The target is a helix-turn-helix domain protein of the InsJ-like type (insertion element IS150) from Actinomycetes.

Target sequence: MAKPTKKPYSFEFKARAVRRCLAGESKTDLAQELGLSTPKLLESWVRTYRNEGEEGLRPKRRGRPPRRAEGTADAPSELEKLRRENEYLAAENAYLKKLRALREQGHQ

The starting design is an antibody Fv that settles into no reliable position on the target. Its heavy and light chains are each numbered sequentially.

Starting sequences: VH: QVQLQQSGAELVKPGASVKLSCKASGYTFTSYFLYWVKQRPGQGLEWIGEIAPKFGITNFNEKFKSKATLTVDKSSSTAYMQLSSLTSEDSAVYYCTRARRRGYWGQGTLVTVSA VL: DIQMTQSPASLSVSVGETVTITCRASENINNDLAWYQQKQGKSPQLLVYAASKLADGVPSRFSGSGSGTQYSLKINSLQSEDFGSYYCQHTWNLPFTFGGGTKLEIK

Modelled complex:
């Protein structure tokens, strides 16, 4: 079985491919056109976009767990997922504060 | 905190159209799909369709393709659903929701179609 | 379209009992399944996503399980606030259909 290519797919490439899938283009035809090993890769990108938004398509920044003093023996991937989600929620919260401030200015 | 604030109840005549709104706050509006869901009194949930606000791309359940039109206004972070050619079958509560693993829903808008 | 067959349609139980609600998909949905609770007059609220992951703030007496085409929501030691309607929904392929719902009533 042929090994998939190792080249990283940029955010812009994935986002453009996702847009074309959402517009109704065949995933099989699109995968062939784009030189992807399987349409399942496109399917996974679309599902990620639907579940996590466009930020899910960006390259994941590799980080270390914030602390290991708690004695957690395993779960580095779980801690990375939770930390990333926390950062995302913090960004959402900051966005809400900005949006609220703009509305209150608009109503004055 | 993520909030989806929907417009108030509508009482409309058969054959008319109505435009419902869903104002989003607490997140980057253009980064997530918005879905619309119908619930007739005492009945289950039906998925109407979706819009990707960044692209303006919509997809519909075939049942609603000729009934509903989905749009957004990015500058106000507001999604809209217009329902056309209303009949009594369209009397329902309509929800907007952001598709994400935390799943946030608007409070719903009651539409009553009455002669 | 993927059909979601949810059972039972209704269930009459007492506080403290354990219940299981099931949802069967007409094809493999690869754990892209959510469970919602809807109390009378309120919006649905997410209980479980990705088949088995609890949403934030959901009590641990709720649990989701399953894979492929067969999924379940289990509620251990029912509380009075758990009565209402429950829906599954797949988010695998368009359209994202819901199960028919389960009405959970006090016996």
């Amino acid at each position: 079985m042929a090994k998939p290519t190792k080249k990283p797919y940029s955010f812009e490439f994935k986002a453009r491919a996702v847009r074309r899938c959402l517009a109704g283009e065949s995933k099989t035809d699109l995968a062939q056109e784009l030189g992807l090993s399987t349409p399942k890769l496109l399917e996974s990108w679309v599902r990620t976009y639907r579940n996590e938004g466009e930020e899910g398509l960006r390259p994941k920044r590799r980080g270390r767990p914030p602390r290991r003093a708690e004695g957690t023996a395993d779960a580095p991937s779980e801690l990375e997922k939770l930390r990333r989600e926390n950062e995302y929620l913090a960004a959402e919260n900051a966005y809400l504060k900005k949006l609220r401030a703009l509305r209150e200015q608009g109503h004055q | 905190q993520v909030q989806l604030q929907q417009s108030g109840a509508e009482l409309v005549k058969p054959g008319a159209s109505v435009k419902l709104s869903c104002k989003a706050s607490g997140y980057t509006f253009t980064s997530y799909f918005l879905y619309w869901v119908k619930q007739r009194p005492g009945q289950g949930l039906e998925w109407i369709g979706e819009i990707a606000p960044k692209f303006g791309i919509t997809n519909f359940n075939e049942k609603f393709k000729s009934k509903a039109t989905l749009t957004v206004d990015k500058s106000s972070s507001t999604a809209y659903m217009q329902l056309s050619s209303l009949t009594s079958e369209d009397s329902a509560v309509y929800y907007c929701t952001r598709a994400r693993r935390r799943g946030y829903w608007g409070q719903g808008t009651l539409v009553t179609v009455s002669a | 379209d993927i059909q979601m067959t949810q059972s039972p349609a209704s269930l009459s139980v007492s506080v403290g009992e354990t219940v299981t609600i099931t949802c069967r998909a007409s094809e493999n949905i690869n754990n892209d399944l959510a469970w919602y609770q809807q109390k009378q007059g309120k919006s649905p609220q997410l209980l479980v996503y990705a088949a088995s992951k609890l949403a934030d703030g959901v009590p641990s007496r709720f649990s989701g399980s399953g894979s492929g085409t067969q999924y379940s929501l289990k509620i251990n030691s029912l509380q009075s606030e758990d009565f209402g309607s429950y829906y599954c929904q797949h988010t695998w392929n368009l359209p994202f259909t819901f199960g028919g719902g389960t009405k959970l009533e006090i016996k």

All structures and outcomes here come from computed models of the complex and its interface, not from measurement. Each candidate is compared with the parent sequence, the best design up to that point.

What happens if heavy Tyr35 goes to Ser in CDR-H1 and light Asn93 to Tyr in CDR-L3? Neither has contacts that can yet be assigned.

Result: The candidate performs about the same in silico and still finds no dependable pose. The parent sequence stays.

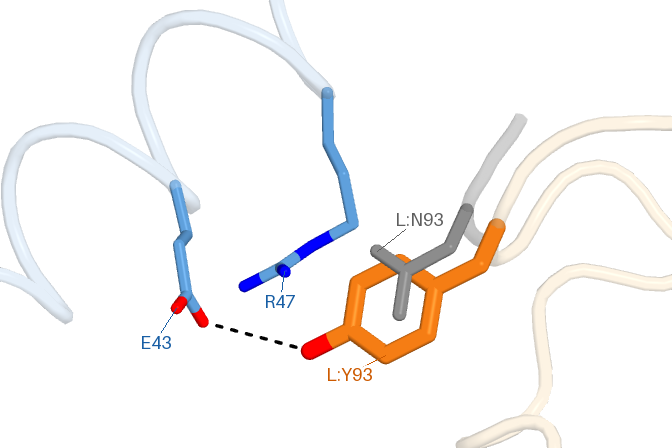
Light Asn93 to Tyr near target Glu43 and Arg47, with the old side chain gray, the new one orange and target residues blue. Throughout, dashed lines are the polar contacts of just the one model drawn; the text follows the consensus of the predictions, so the two can differ.

What about heavy Thr58 to Ser, which removes a methyl group from CDR-H2 of this unplaced design?

Result: It outperforms the parent sequence in silico by a wide margin and is carried forward. The antibody now has a defined pose, yet heavy Ser58 makes no lasting contact with the target. The effect may be indirect, perhaps through the shape of the loop.

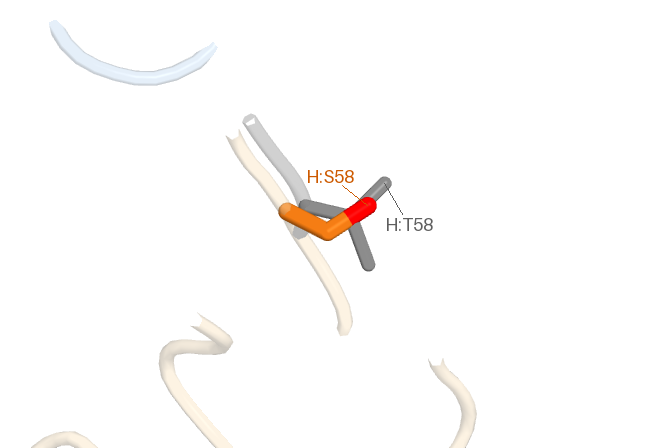
Heavy Thr58 to Ser, with no target residue near enough to draw.

In CDR-H2, heavy Glu50 forms a salt bridge with target Arg50, and heavy Ala52 grazes target Leu22 and Tyr49. How do heavy Glu50 to Ile and Ala52 to Leu fare together?

Result: The pair underperforms in silico and is dropped. In a different pose, both new side chains rest on target Leu22, and heavy Leu52 also meets target Arg19. The added hydrophobic contact probably fails to repay the lost salt bridge.

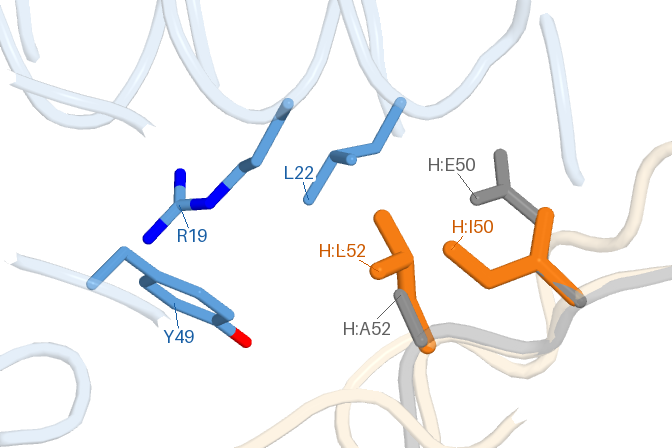
Heavy Glu50 to Ile and Ala52 to Leu, with target Arg19, Leu22 and Tyr49.

Heavy Phe33 lies against target Leu22, Tyr49 and Arg50, while heavy Ala99 in CDR-H3 just reaches target Arg50. What follows from heavy Phe33 to Ala with Ala99 to Ser?

Result: This candidate outperforms in silico and becomes the parent sequence. Heavy Ala33 keeps contact with target Tyr49, and heavy Ser99 brushes target Tyr49, Arg50, Asn51 and Gly53. Target Tyr49 trades heavy Phe55 for heavy Ala52, heavy Glu50 packs against target Arg50, and heavy Asn59 hydrogen-bonds to the target Leu22 backbone. Removing the ring may let the neighbors settle closer, though neither mutation is tested alone.

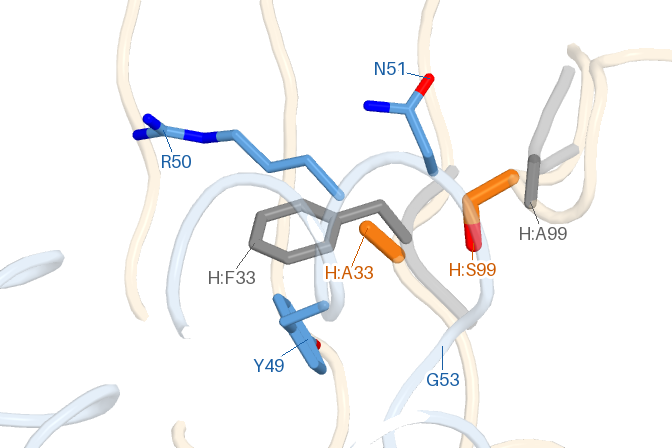
Heavy Phe33 to Ala and Ala99 to Ser, with target Tyr49, Arg50, Asn51 and Gly53.

Heavy Tyr32 covers target Glu52 and Gly53, and heavy Phe55 leans on target Arg19 and Leu22. What is the effect of heavy Tyr32 to Glu plus Phe55 to Thr?

Result: The candidate underperforms heavily in silico, loses its defined pose and is discarded. Two aromatic surfaces vanish and a negative charge arrives near target Glu52; either change could be responsible.

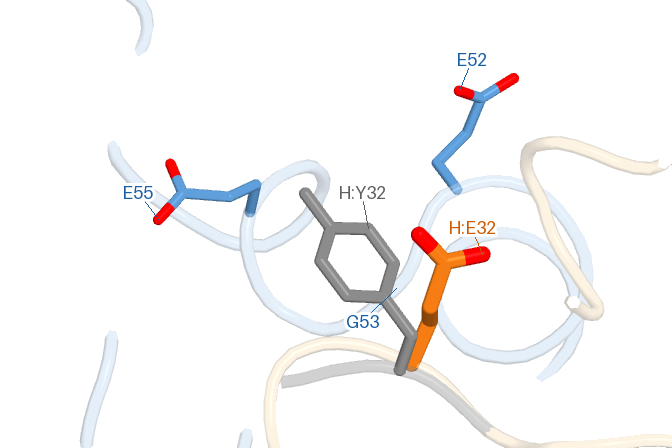
Heavy Tyr32 to Glu, laid onto the earlier pose beside target Glu52, Gly53 and Glu55.

Heavy Tyr35 hydrogen-bonds to the target Arg50 backbone, and heavy Lys54 pairs with target Glu54. Where do heavy Tyr35 to Trp and Lys54 to Gln lead?

Result: They underperform in silico, so the parent sequence stands. The pose shifts, heavy Trp35 finds no steady partner, and heavy Gln54 lies against target Tyr88. Some new contacts form, but heavy Glu50 and light Leu94 stop packing against target Arg50. Giving up the tyrosine hydroxyl and the lysine charge plausibly costs more than is gained.

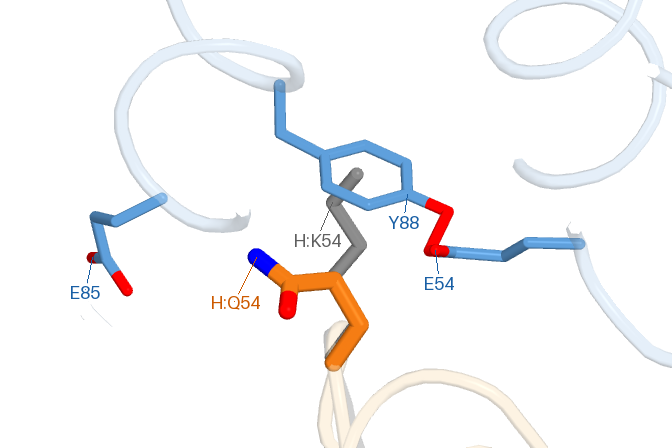
Heavy Lys54 to Gln, with target Glu54, Glu85 and Tyr88.

Heavy Ile57 in CDR-H2 sits on target Leu22 and Ala23. How does heavy Ile57 to Phe compare?

Result: It underperforms sharply in silico and is rejected, with no reliable pose remaining. Both side chains are hydrophobic, so shape is the likely issue: this helical patch seems to fit a compact, branched group better than a broad ring.

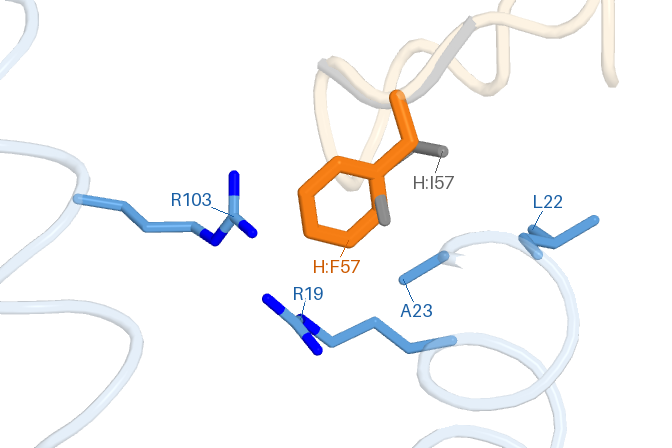
Heavy Ile57 to Phe, laid onto the earlier pose beside target Arg19, Leu22, Ala23 and Arg103.

Heavy Arg101 in CDR-H3 makes a backbone-to-backbone hydrogen bond with target Asn51 and a salt bridge with target Glu52. What does heavy Arg101 to Leu do?

Result: The mutation underperforms in silico and is not kept. The pose shifts, heavy Leu101 merely rests against target Glu52, and heavy Arg102 loses its hydrogen bond to target Asn51. A hydrocarbon side chain appears poorly matched to this polar, acidic surface.

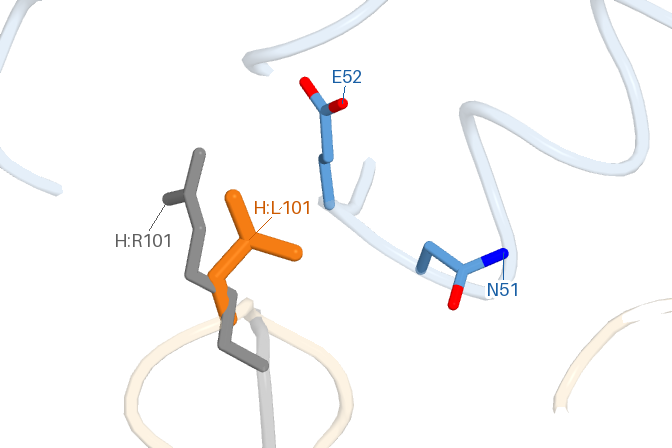
Heavy Arg101 to Leu, with target Asn51 and Glu52.

Heavy Ala52 packs against target Tyr49, heavy Arg100 skims target Asn51 and Glu52, and light Thr91 hydrogen-bonds to target Asn51. What comes of combining heavy Ala52 to Asp, heavy Arg100 to Trp and light Thr91 to Ser?

Result: The combination outperforms in silico and takes over as the parent sequence. In a shifted pose, heavy Asp52 forms a salt bridge with target Arg19, hydrogen-bonds to target Tyr49 and touches target Leu22. Heavy Trp100 lies on target Glu52, and light Ser91 bonds to target Asn51 through both backbone and side chain. Heavy Lys54 gains contact with target Arg19, and heavy Phe55 with target Tyr88 and Ala91. Together these may outweigh the loss of heavy Arg101's salt bridge.

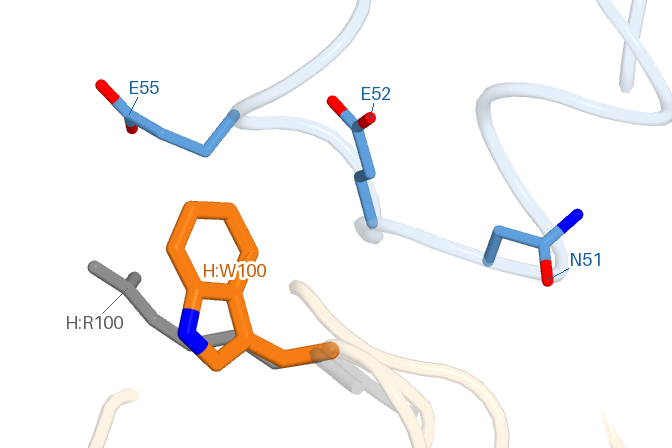
Heavy Arg100 to Trp, with target Asn51, Glu52 and Glu55.

Light Tyr49 is a framework residue with no steady target contact. How does the design respond to light Tyr49 to Val?

Result: It underperforms by a large margin in silico, and the mutation is dropped. Light Val49 also stays clear of the target, but heavy Tyr35 stops packing against target Arg50, and heavy Phe55 leaves target Ala91. The tyrosine may support the binding loops from behind, although the contacts do not show how.

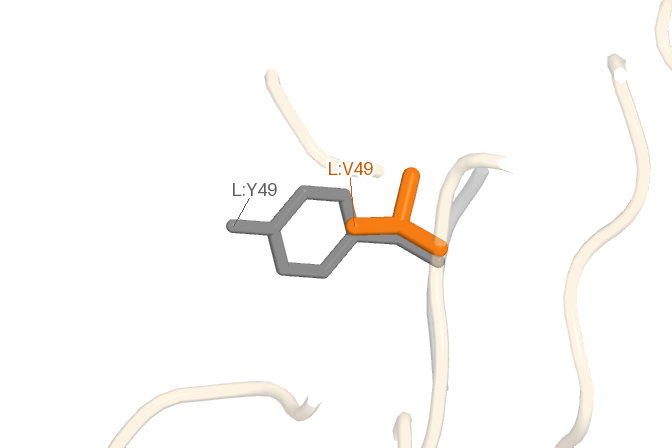
Light Tyr49 to Val, with no target residue within drawing range.

What if light Tyr49 to Val is joined by heavy Arg98 to Phe, at a CDR-H3 position that likewise has no steady contact?

Result: This pair underperforms in silico, though less severely, and the parent sequence remains. Neither new residue engages the target. The same packing is lost, but in a shifted pose heavy Trp100 meets target Asn51 and heavy Arg101 regains its salt bridge with target Glu52. Heavy Phe98 may therefore partly offset the valine.

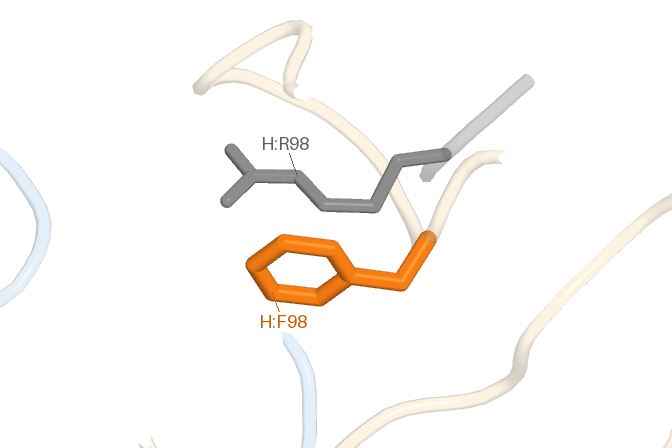
Heavy Arg98 to Phe, with no target residue close enough to show.

Light Ser91 in CDR-L3 hydrogen-bonds to target Asn51 through its backbone and side chain. What changes with light Ser91 to Lys?

Result: In silico the candidate underperforms greatly and is set aside. Light Lys91 loses those bonds and only grazes target Arg50. The pose shifts, and despite new contacts elsewhere, heavy Tyr35 and Glu50 stop packing against target Arg50, while light Asn93 loses its bond to target Arg47. A long, positive side chain probably fits poorly beside these arginines.

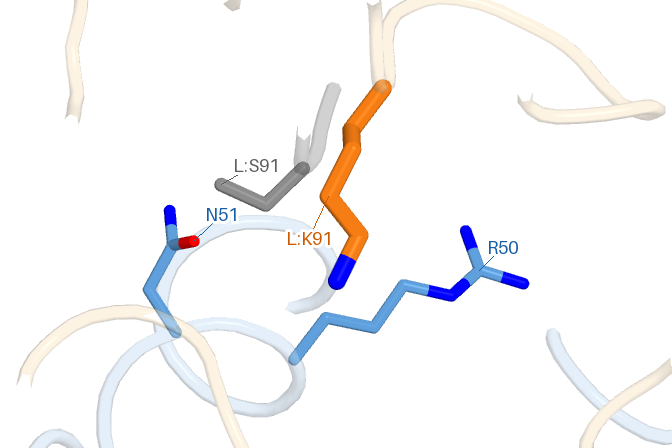
Light Ser91 to Lys, with target Arg50 and Asn51.

Heavy Tyr32 still covers target Glu52 and Gly53, while heavy Asp52 engages target Arg19, Leu22 and Tyr49. How do heavy Tyr32 to Lys and Asp52 to Glu perform?

Result: They underperform by a wide margin in silico and are not retained. The pose shifts, and heavy Lys32 makes only glancing contacts, with no salt bridge to target Glu52. Heavy Glu52 touches target Leu22 and Tyr49 without the aspartate's polar bonds, and heavy Ser31 loses its hold on target Glu54. Suitable charge seems insufficient without suitable length and shape.

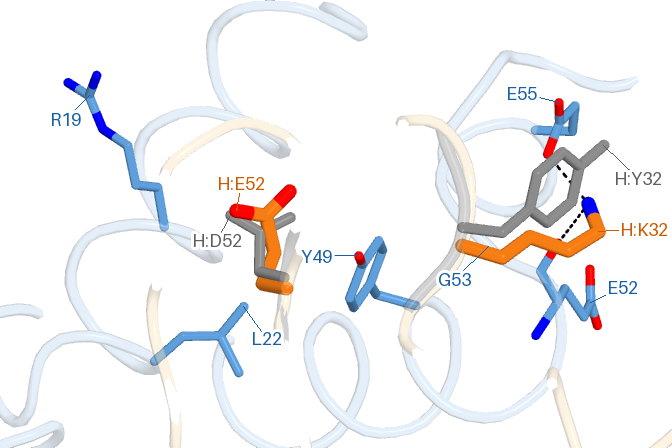
Heavy Tyr32 to Lys and Asp52 to Glu, with target Arg19, Leu22, Tyr49, Glu52, Gly53 and Glu55.

What about heavy Tyr32 to Phe, over target Glu52 and Gly53, together with heavy Asn59 to Gln, where the asparagine bonds to the target Leu22 backbone?

Result: The candidate underperforms steeply in silico and is discarded, as no dependable pose survives. Both mutations are conservative, which suggests that the tyrosine hydroxyl, the exact reach of the asparagine, or both are important.

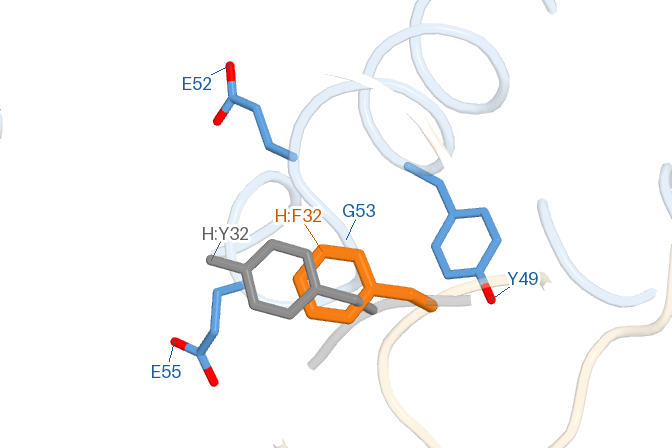
Heavy Tyr32 to Phe, with target Tyr49, Glu52, Gly53 and Glu55.

Heavy Asp52 has a salt bridge with target Arg19, a hydrogen bond to target Tyr49 and contact with target Leu22. What does heavy Asp52 to Ser bring?

Result: It underperforms in silico, so the aspartate stays. Heavy Ser52 keeps the bond to target Tyr49 but not the salt bridge. As the pose shifts, heavy Lys54 leaves target Arg19, and heavy Phe55 leaves target Tyr88 and Ala91. This single mutation suggests that a short acidic side chain helps anchor CDR-H2.

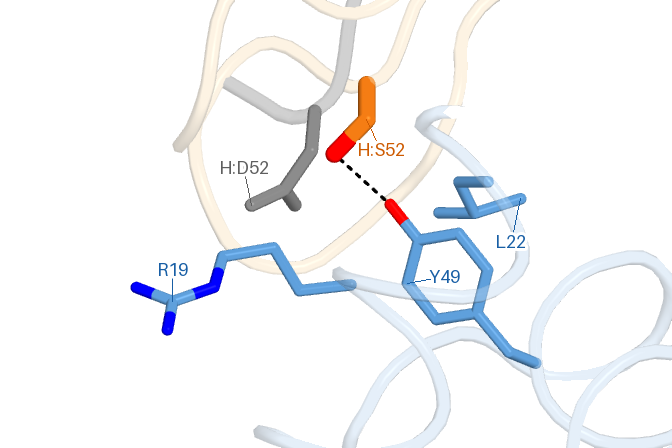
Heavy Asp52 to Ser, with target Arg19, Leu22 and Tyr49.

The best design carries heavy Phe33 to Ala, Ala52 to Asp, Thr58 to Ser, Ala99 to Ser and Arg100 to Trp, plus light Thr91 to Ser. It far outperforms the starting design in silico, with a confidently predicted interface.

Final sequences: VH: QVQLQQSGAELVKPGASVKLSCKASGYTFTSYALYWVKQRPGQGLEWIGEIDPKFGISNFNEKFKSKATLTVDKSSSTAYMQLSSLTSEDSAVYYCTRSWRRGYWGQGTLVTVSA VL: DIQMTQSPASLSVSVGETVTITCRASENINNDLAWYQQKQGKSPQLLVYAASKLADGVPSRFSGSGSGTQYSLKINSLQSEDFGSYYCQHSWNLPFTFGGGTKLEIK

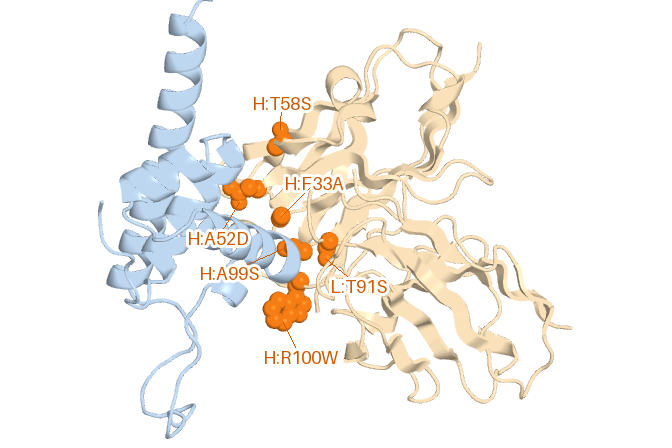
The final complex, with the target pale blue, the binder pale orange and side chains that differ from the start as orange spheres.

The predictions favor a binder that surrounds target Arg50 with an acid at heavy Glu50, a hydrogen-bonding ring at heavy Tyr35 and hydrophobic packing from light Leu94 and Phe96. Target Asn51 is best served by a small hydroxyl residue at light 91 and the backbone of heavy Arg101, while light Trp92 and Asn93 hold target Arg47. Heavy Tyr32 and Trp100 lay aromatic surfaces on target Glu52, and heavy Ser31 and Lys54 give target Glu54 polar partners.

Around target Arg19, Leu22 and Tyr49, the models prefer a short acid at heavy 52, branched heavy Ile57, the short amide of heavy Asn59 and, with less certainty, a small residue at heavy 33. Heavy Phe55 extends the interface to the helix bearing target Tyr88 and Ala91.

The predictions argue against a ring at heavy 57, lysine at light 91 and trading charged contacts for hydrophobic ones at heavy 50 or 101. They also counsel keeping heavy Tyr32, though it is only ever mutated alongside another residue. Finally, they favor heavy Ser58 and light Tyr49, which matter in the models without steadily touching the target.